The target is a halobacterial output domain-containing protein from Haloarculaceae, of which the sequence used here may represent one domain.

Target sequence: MVDEPSSDDESPKRSLIKREVEPAEDEANFRVLETIADVEGVDVTALPPLYERIDHILDHLFDTPPAPEAQVVITFSYYGYRVRVDQEGHIELTRLNGAPESWNGQS

Its site was a largely acidic surface of helices and loops, against which a nanobody (VHH) was modelled.

Starting nanobody: QVQLVETGGGLVQPGGSLRLSCTASGFTFSKSVMTWYRQAPGKQRELVAVITSRDLKKNYTDSVRGRFTISRDNTKNMVYLQMNSLKPEDTAVYYCNVLSGKSWGQGTQVTVSS

Modelled complex:
């Protein structure tokens, strides 16, 4: 974990959430939903269907994955988060501030 | 080809119980996160219960927690939903699926009425 100084507010740490899951045969879709549900304090059943937002993009990230040297990372927006997930099971969530991740306080 | 066959529905009085069964084929069942959904007339299909494949973690929507139990038998490629203390609000067609599945079976009707 990097503990380098942030700007002038602890809020940046709250807006970036890191989790690690085992990239076993359990589907990446479920682990992303589980991570978001945990952060939101709800059950995964309360979240909208992920596949209706991103189709099949995650289906093979953990199961029959790309070659390890490809180091595939998938990034998408879902449920108010910018989601990053890789083949090793690292999940990063960034809260969206009313705009794409490129927002820097304009709204 | 994915095939899902739901059985075990029926007409039951409030407070009664039913056990739904789902037979699955056309995919690697033992590696799949399995789900039960339900759809009442005029409403969107909602996710009711989830069971993972490896650690058998179970999740439930708030309205059924404590009353419904999802389980699976990987040797028979079956998933189950034990429904206890049924309420009229549980009336719906119930469907099983893989969490990310786009293919649906015919479902099984559960009707809770006095």
């Amino acid at each position: 974990m990097v503990d380098e100084p942030s700007s002038d507010d602890e809020s940046p740490k709250r807006s970036l959430i890191k989790r690690e899951v085992e990239p076993a045969e359990d589907e990446a879709n479920f682990r992303v939903l589980e991570t978001i549900a945990d952060v939101e304090g709800v059950d995964v059943t309360a979240l909208p269907p992920l596949y209706e937002r991103i189709d099949h993009i995650l289906d093979h990230l953990f199961d029959t994955p790309p070659a390890p040297e490809a180091q595939v990372v998938i990034t998408f927006s879902y449920y108010g988060y910018r989601v990053r997930v890789d083949q090793e099971g690292h999940i990063e969530l960034t809260r969206l501030n009313g705009a794409p991740e490129s927002w820097n306080g304009q709204s | 080809q994915v095939q899902l066959v739901e059985t075990g529905g029926g007409l039951v009085q409030p407070g009664g119980s039913l056990r739904l069964s789902c037979t699955a084929s056309g995919f690697t069942f033992s590696k799949s996160v399995m789900t039960w959904y339900r759809q009442a007339p005029g409403k969107q299909r909602e996710l009711v219960a989830v069971i993972t494949s490896r650690d058998l973690k179970k999740n439930y929507t708030d309205s059924v927690r404590g009353r419904f139990t999802i389980s699976r038998d990987n040797t028979k490629n079956m998933v189950y939903l034990q429904m206890n203390s049924l309420k009229p609000e549980d009336t719906a067609v119930y469907y099983c699926n893989v969490l990310s599945g786009k293919s649906w079976g015919q479902g099984t009707q559960v009707t809770v009425s006095s």

Numbering is sequential along each chain and follows no antibody scheme. The site included the target's helical residues Asn29, Phe30, Leu33 and Glu34, a loop from Ala24 to Glu27, the stretch from Asp43 to Thr45, and Tyr51, His56, Asp59 and Asp63. All structures and binding outcomes were computed, not measured.

## Step 1: positions 54 and 100

With asparagine in place of Arg54 (CDR2) and leucine in place of Ser100 (CDR3), the nanobody was far less likely to bind, by the model. Arg54 had formed a salt bridge with target Glu22, and Ser100 had hydrogen-bonded to target Glu27 and Asn29. The variant could not be placed reliably, and neither substitution could be blamed alone. The starting design stayed.

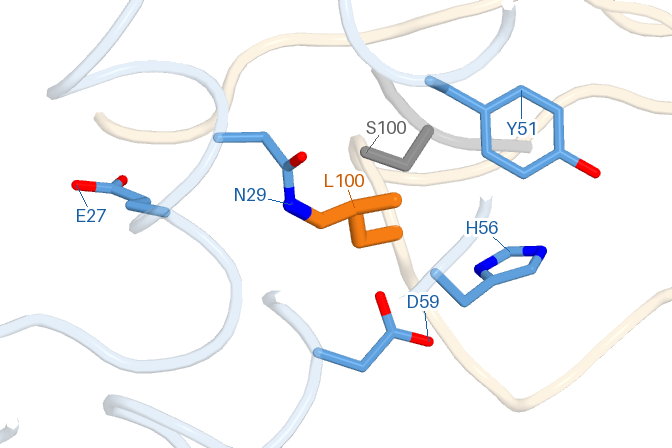
Leucine in place of Ser100 near target Glu27 and Asn29, with the old side chain gray, the new one orange and target residues blue. Here and below, any dashes link polar atoms that lie close in one sampled model; the text follows the consensus of the predictions, so the two can differ.

## Step 2: position 102

Glutamine in place of Lys102 (CDR3) was predicted to be neutral and was not adopted. It still lay against target Tyr51 and His56, and a new hydrogen bond to His56 may have offset the lost salt bridge with target Asp55.

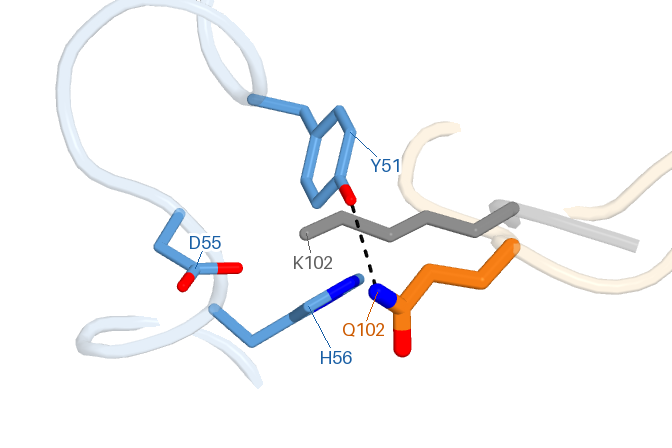
Glutamine in place of Lys102, with target Tyr51, Asp55 and His56.

## Step 3: positions 31 and 32

Histidine in place of Lys31 and lysine in place of Ser32, both in CDR1, were together predicted to be beneficial. Like its predecessor, His31 touched target Glu25, but it added hydrogen bonds to that residue and target Asp63. Lys32 formed a salt bridge with target Asp26, where serine had made no lasting contact. Both suited the acidic surface and were carried forward, though their separate contributions were unresolved.

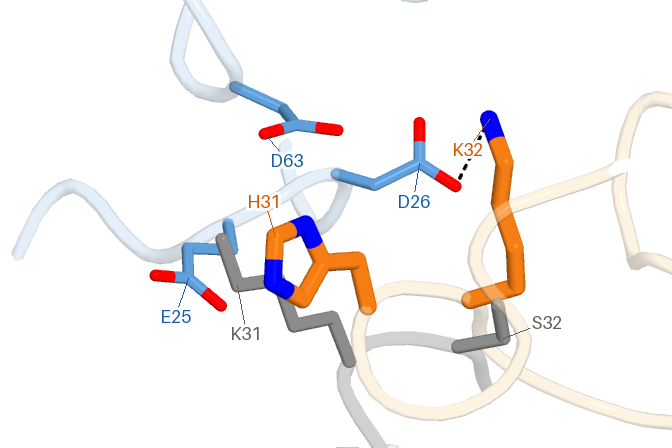
Histidine in place of Lys31 and lysine in place of Ser32, with target Glu25, Asp26 and Asp63.

## Step 4: position 55

Serine in place of the nanobody's Asp55 (CDR2) was expected to give a stronger binder and was kept. It gave up a salt bridge with target Arg31 but rested against target Glu25 and hydrogen-bonded to Asp26. Elsewhere, nanobody Lys32 gained a salt bridge with target Asp59. Removing a negative charge beside the acidic loop probably eased repulsion.

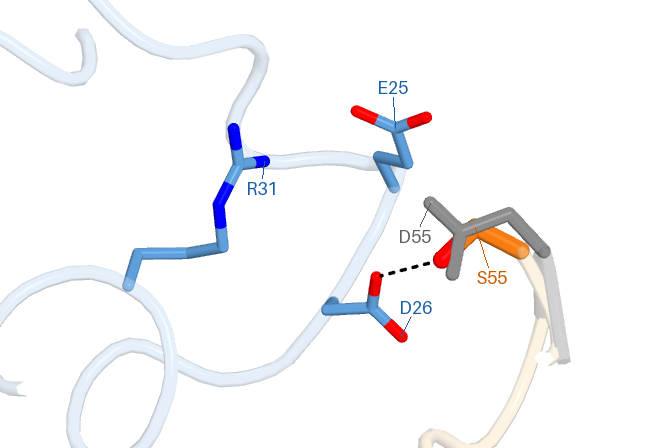
Serine in place of Asp55, with target Glu25, Asp26 and Arg31.

## Step 5: position 100

Lysine in place of Ser100 was predicted to be strongly deleterious and was discarded. Serine had made a backbone hydrogen bond with target His56 and a hydrogen bond to target Asp59. No dependable arrangement emerged for the variant; the long side chain may not have fitted, despite its complementary charge.

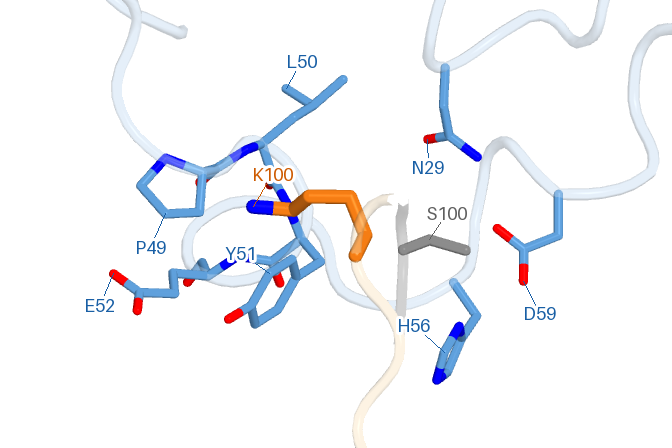
Lysine in place of Ser100, overlaid on the earlier design's pose near target Tyr51, His56 and Asp59.

## Step 6: position 102

Glycine in place of Lys102 made binding more likely, by the model, and was retained. By then the lysine only grazed target Asp55 and His56, and glycine made no persistent contact, so the contacts did not explain the gain.

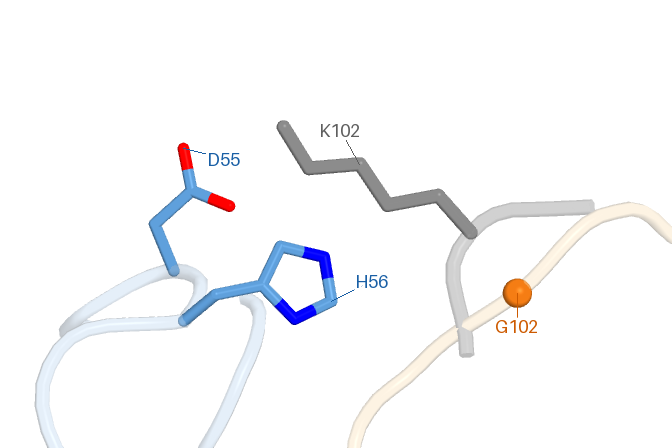
Glycine in place of Lys102, with target Asp55 and His56.

## Step 7: position 57

Asparagine in place of Lys57 (CDR2) was expected to give a much weaker binder and was rejected. Lysine had lain against target Phe30 while forming a salt bridge with Glu34. The shorter, uncharged asparagine scarcely reached Glu34, suggesting that both length and charge mattered.

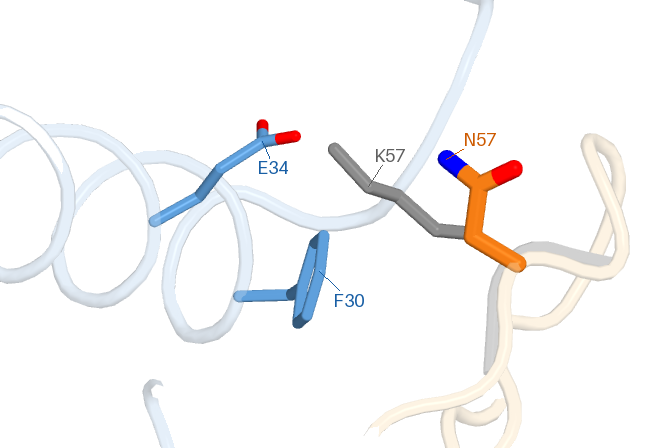
Asparagine in place of Lys57, with target Phe30 and Glu34.

## Step 8: position 59

Serine in place of Asn59 (CDR2) left the nanobody about as likely to bind, by the model, and was not kept. Asparagine had hydrogen-bonded to target Asp43 and touched Val44, whereas serine only brushed this stretch. Those contacts apparently contributed little.

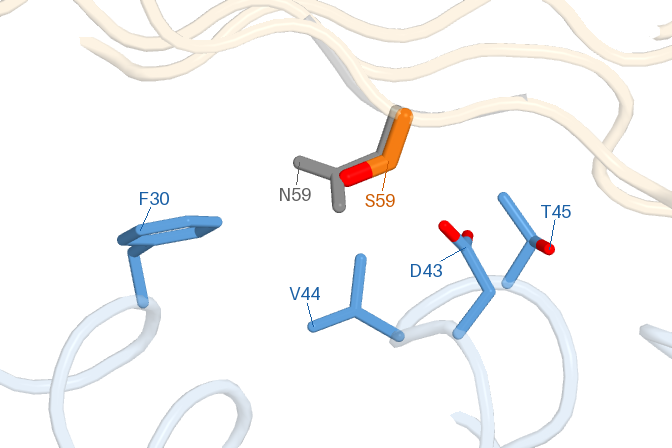
Serine in place of Asn59, with target Asp43, Val44 and Thr45.

## Step 9: position 100

With proline in place of Ser100, binding was far less likely, by the model, so serine stayed. The variant had no reliable position on the target. Proline lacks an amide hydrogen and constrains the loop, which may have disrupted the backbone hydrogen bond with target His56.

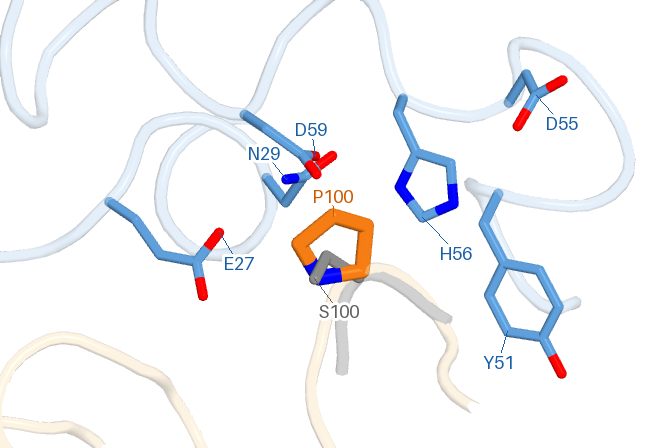
Proline in place of Ser100, overlaid on the earlier design's pose near target Asn29, His56 and Asp59.

## Step 10: positions 57 and 101

Histidine in place of Lys57, combined with leucine in place of Gly101 (CDR3), was predicted to be highly deleterious, and both were dropped. Histidine lost the contacts with target Phe30 and Glu34, while leucine, like glycine, only skimmed target Tyr51 and His56. Step 7 made the loss of lysine a plausible cause, although it was not isolated here.

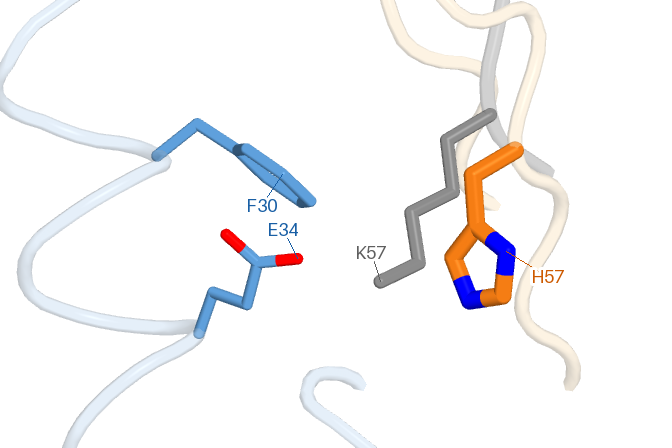
Histidine in place of Lys57, with target Phe30 and Glu34.

## Step 11: position 32

Restoring serine in place of Lys32 was expected to yield a far weaker binder, and lysine was retained. The salt bridge with target Asp59 disappeared, as did the backbone hydrogen bond from nanobody Val33 to target Glu27. Lys32 therefore mattered in its own right, perhaps partly by positioning CDR1.

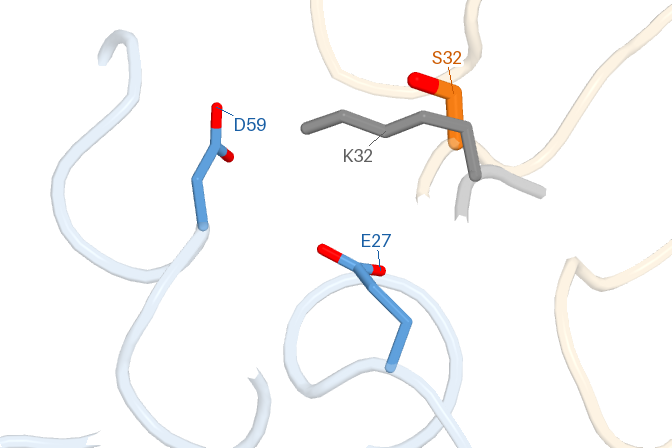
Serine in place of Lys32, with target Glu27 and Asp59.

## Step 12: positions 99 and 100

Aspartate in place of Leu99 and phenylalanine in place of Ser100, both in CDR3, made binding much less likely, by the model. Leu99 had covered target Asn29, Phe30 and Leu33. Phenylalanine took over that patch, losing the backbone bond with target His56, while aspartate sat near the like-charged target Glu27. Repulsion and a shifted loop may both have contributed, and neither substitution was kept.

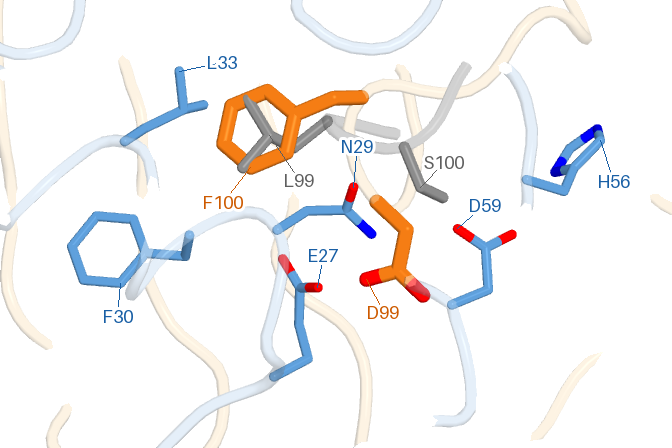
Aspartate in place of Leu99 and phenylalanine in place of Ser100, with target Glu27, Asn29, Phe30 and Leu33.

## Step 13: position 33

Leucine in place of Val33 (CDR1) was predicted to be strongly deleterious and was set aside. It preserved the contact with target Phe30 and the backbone bond with Glu27, but no longer nestled against the latter. Nanobody Val50 also lost touch with Phe30, and nanobody Thr61 lost its backbone bond with target Thr45. The extra bulk may have pushed the surfaces apart.

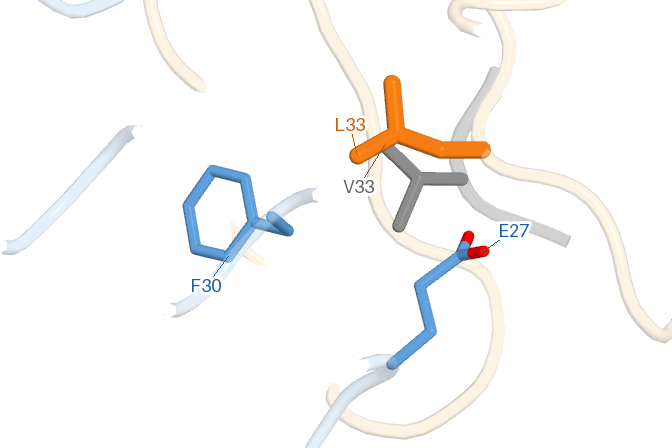
Leucine in place of Val33, with target Glu27 and Phe30.

## Step 14: positions 31 and 55

Tyrosine in place of His31 and arginine in place of Ser55 were jointly predicted to be neutral, leaving the best design so far unchanged. Tyrosine lost the hydrogen bond to target Asp63. Arginine exchanged serine's hydrogen bond for salt bridges with target Asp26 and Glu34, but approached the positive target Arg31. Gains and losses may have cancelled.

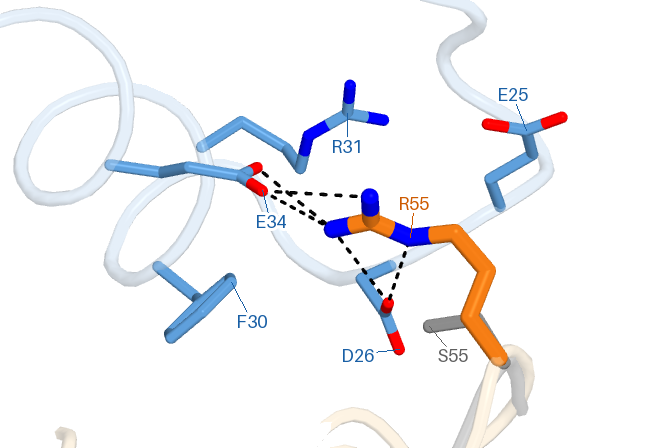
Arginine in place of Ser55, with target Asp26, Arg31 and Glu34.

## Step 15: position 99

Glutamine in place of Leu99 was expected to produce a much weaker binder and was not adopted. The model found no convincing placement for the variant. A polar amide probably suited target Phe30 and Leu33 poorly, whereas leucine had offered them a hydrophobic surface.

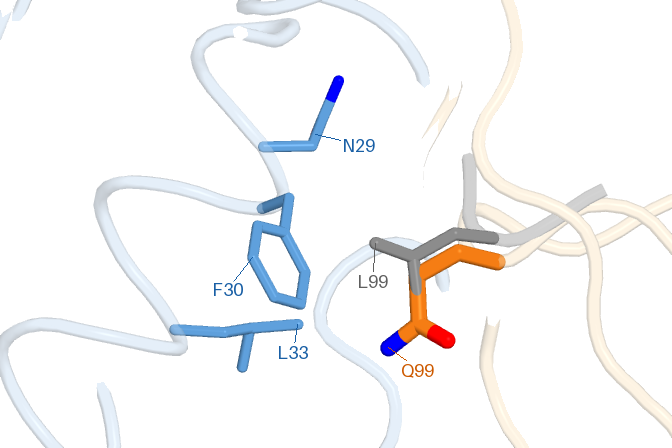
Glutamine in place of Leu99, with target Asn29, Phe30 and Leu33.

## Step 16: position 32

Leucine in place of Lys32 left the nanobody far less likely to bind, by the model, and was rejected. The salt bridge with target Asp59 was lost, along with hydrogen bonds from nanobody His31 and Val33 to target Asp63 and Glu27, respectively. Hydrophobic bulk apparently could not replace lysine's reach and charge.

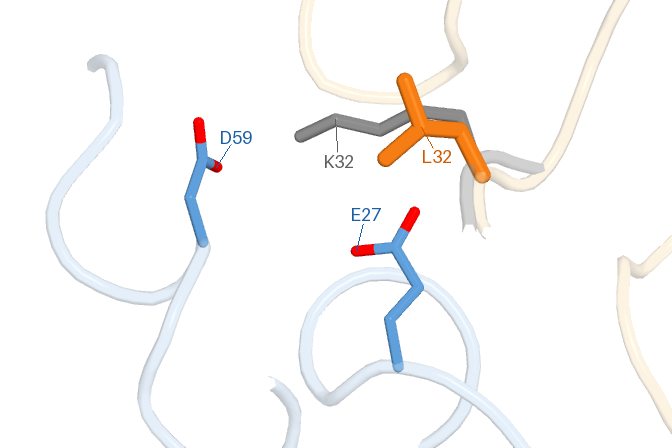
Leucine in place of Lys32, with target Glu27 and Asp59.

## Step 17: positions 32 and 53

Glycine in place of Lys32, together with proline in place of Ser53 (CDR2), was predicted to be severely deleterious and was discarded. No trustworthy complex was obtained. Glycine could not form the salt bridge with target Asp59, and proline may have disturbed the backbone bond with target Asp26, but their effects could not be separated.

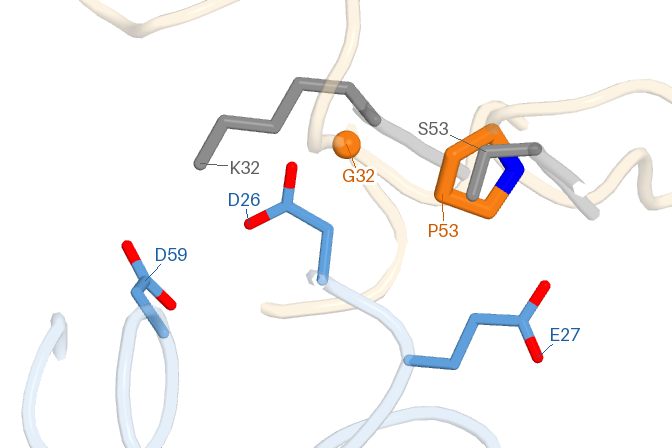
Glycine in place of Lys32 and proline in place of Ser53, with target Asp26, Glu27 and Asp59.

## The final design

The best design overall came from step 6 and was expected to be a far stronger binder than the starting nanobody. It carried histidine in place of Lys31, lysine in place of Ser32, serine in place of Asp55 and glycine in place of Lys102, and its interface was modelled with confidence.

Final nanobody: QVQLVETGGGLVQPGGSLRLSCTASGFTFSHKVMTWYRQAPGKQRELVAVITSRSLKKNYTDSVRGRFTISRDNTKNMVYLQMNSLKPEDTAVYYCNVLSGGSWGQGTQVTVSS

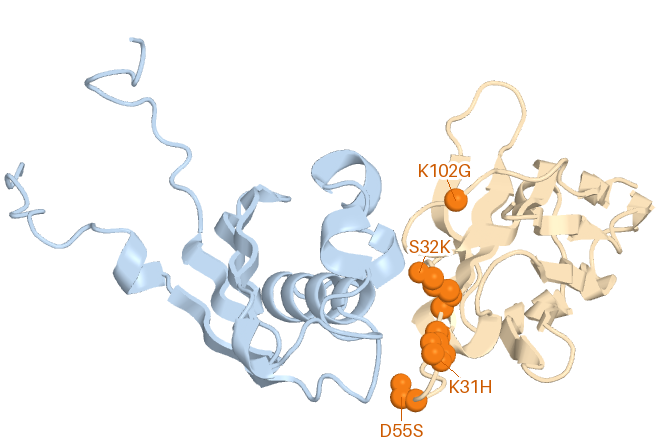
The final complex, with the target pale blue, the nanobody pale orange and side chains that differ from the start as orange spheres.

## What the predictions favored

The predictions favored a close hydrophobic fit around target Phe30, supplied by nanobody Leu99 and a compact Val33. They also favored long, positive side chains at nanobody positions 32 and 57, paired with target Asp59 and Glu34. Serine was preferred to aspartate at position 55, beside the target's acidic loop. In CDR3, a small serine suited position 100 and glycine suited position 102, while in CDR2 position 59 accepted either asparagine or serine.

Features to avoid in the nanobody, by the model, were uncharged residues at positions 32 and 57, added bulk at 33, negative charge at 55, polar side chains at 99, and large residues or proline at 100.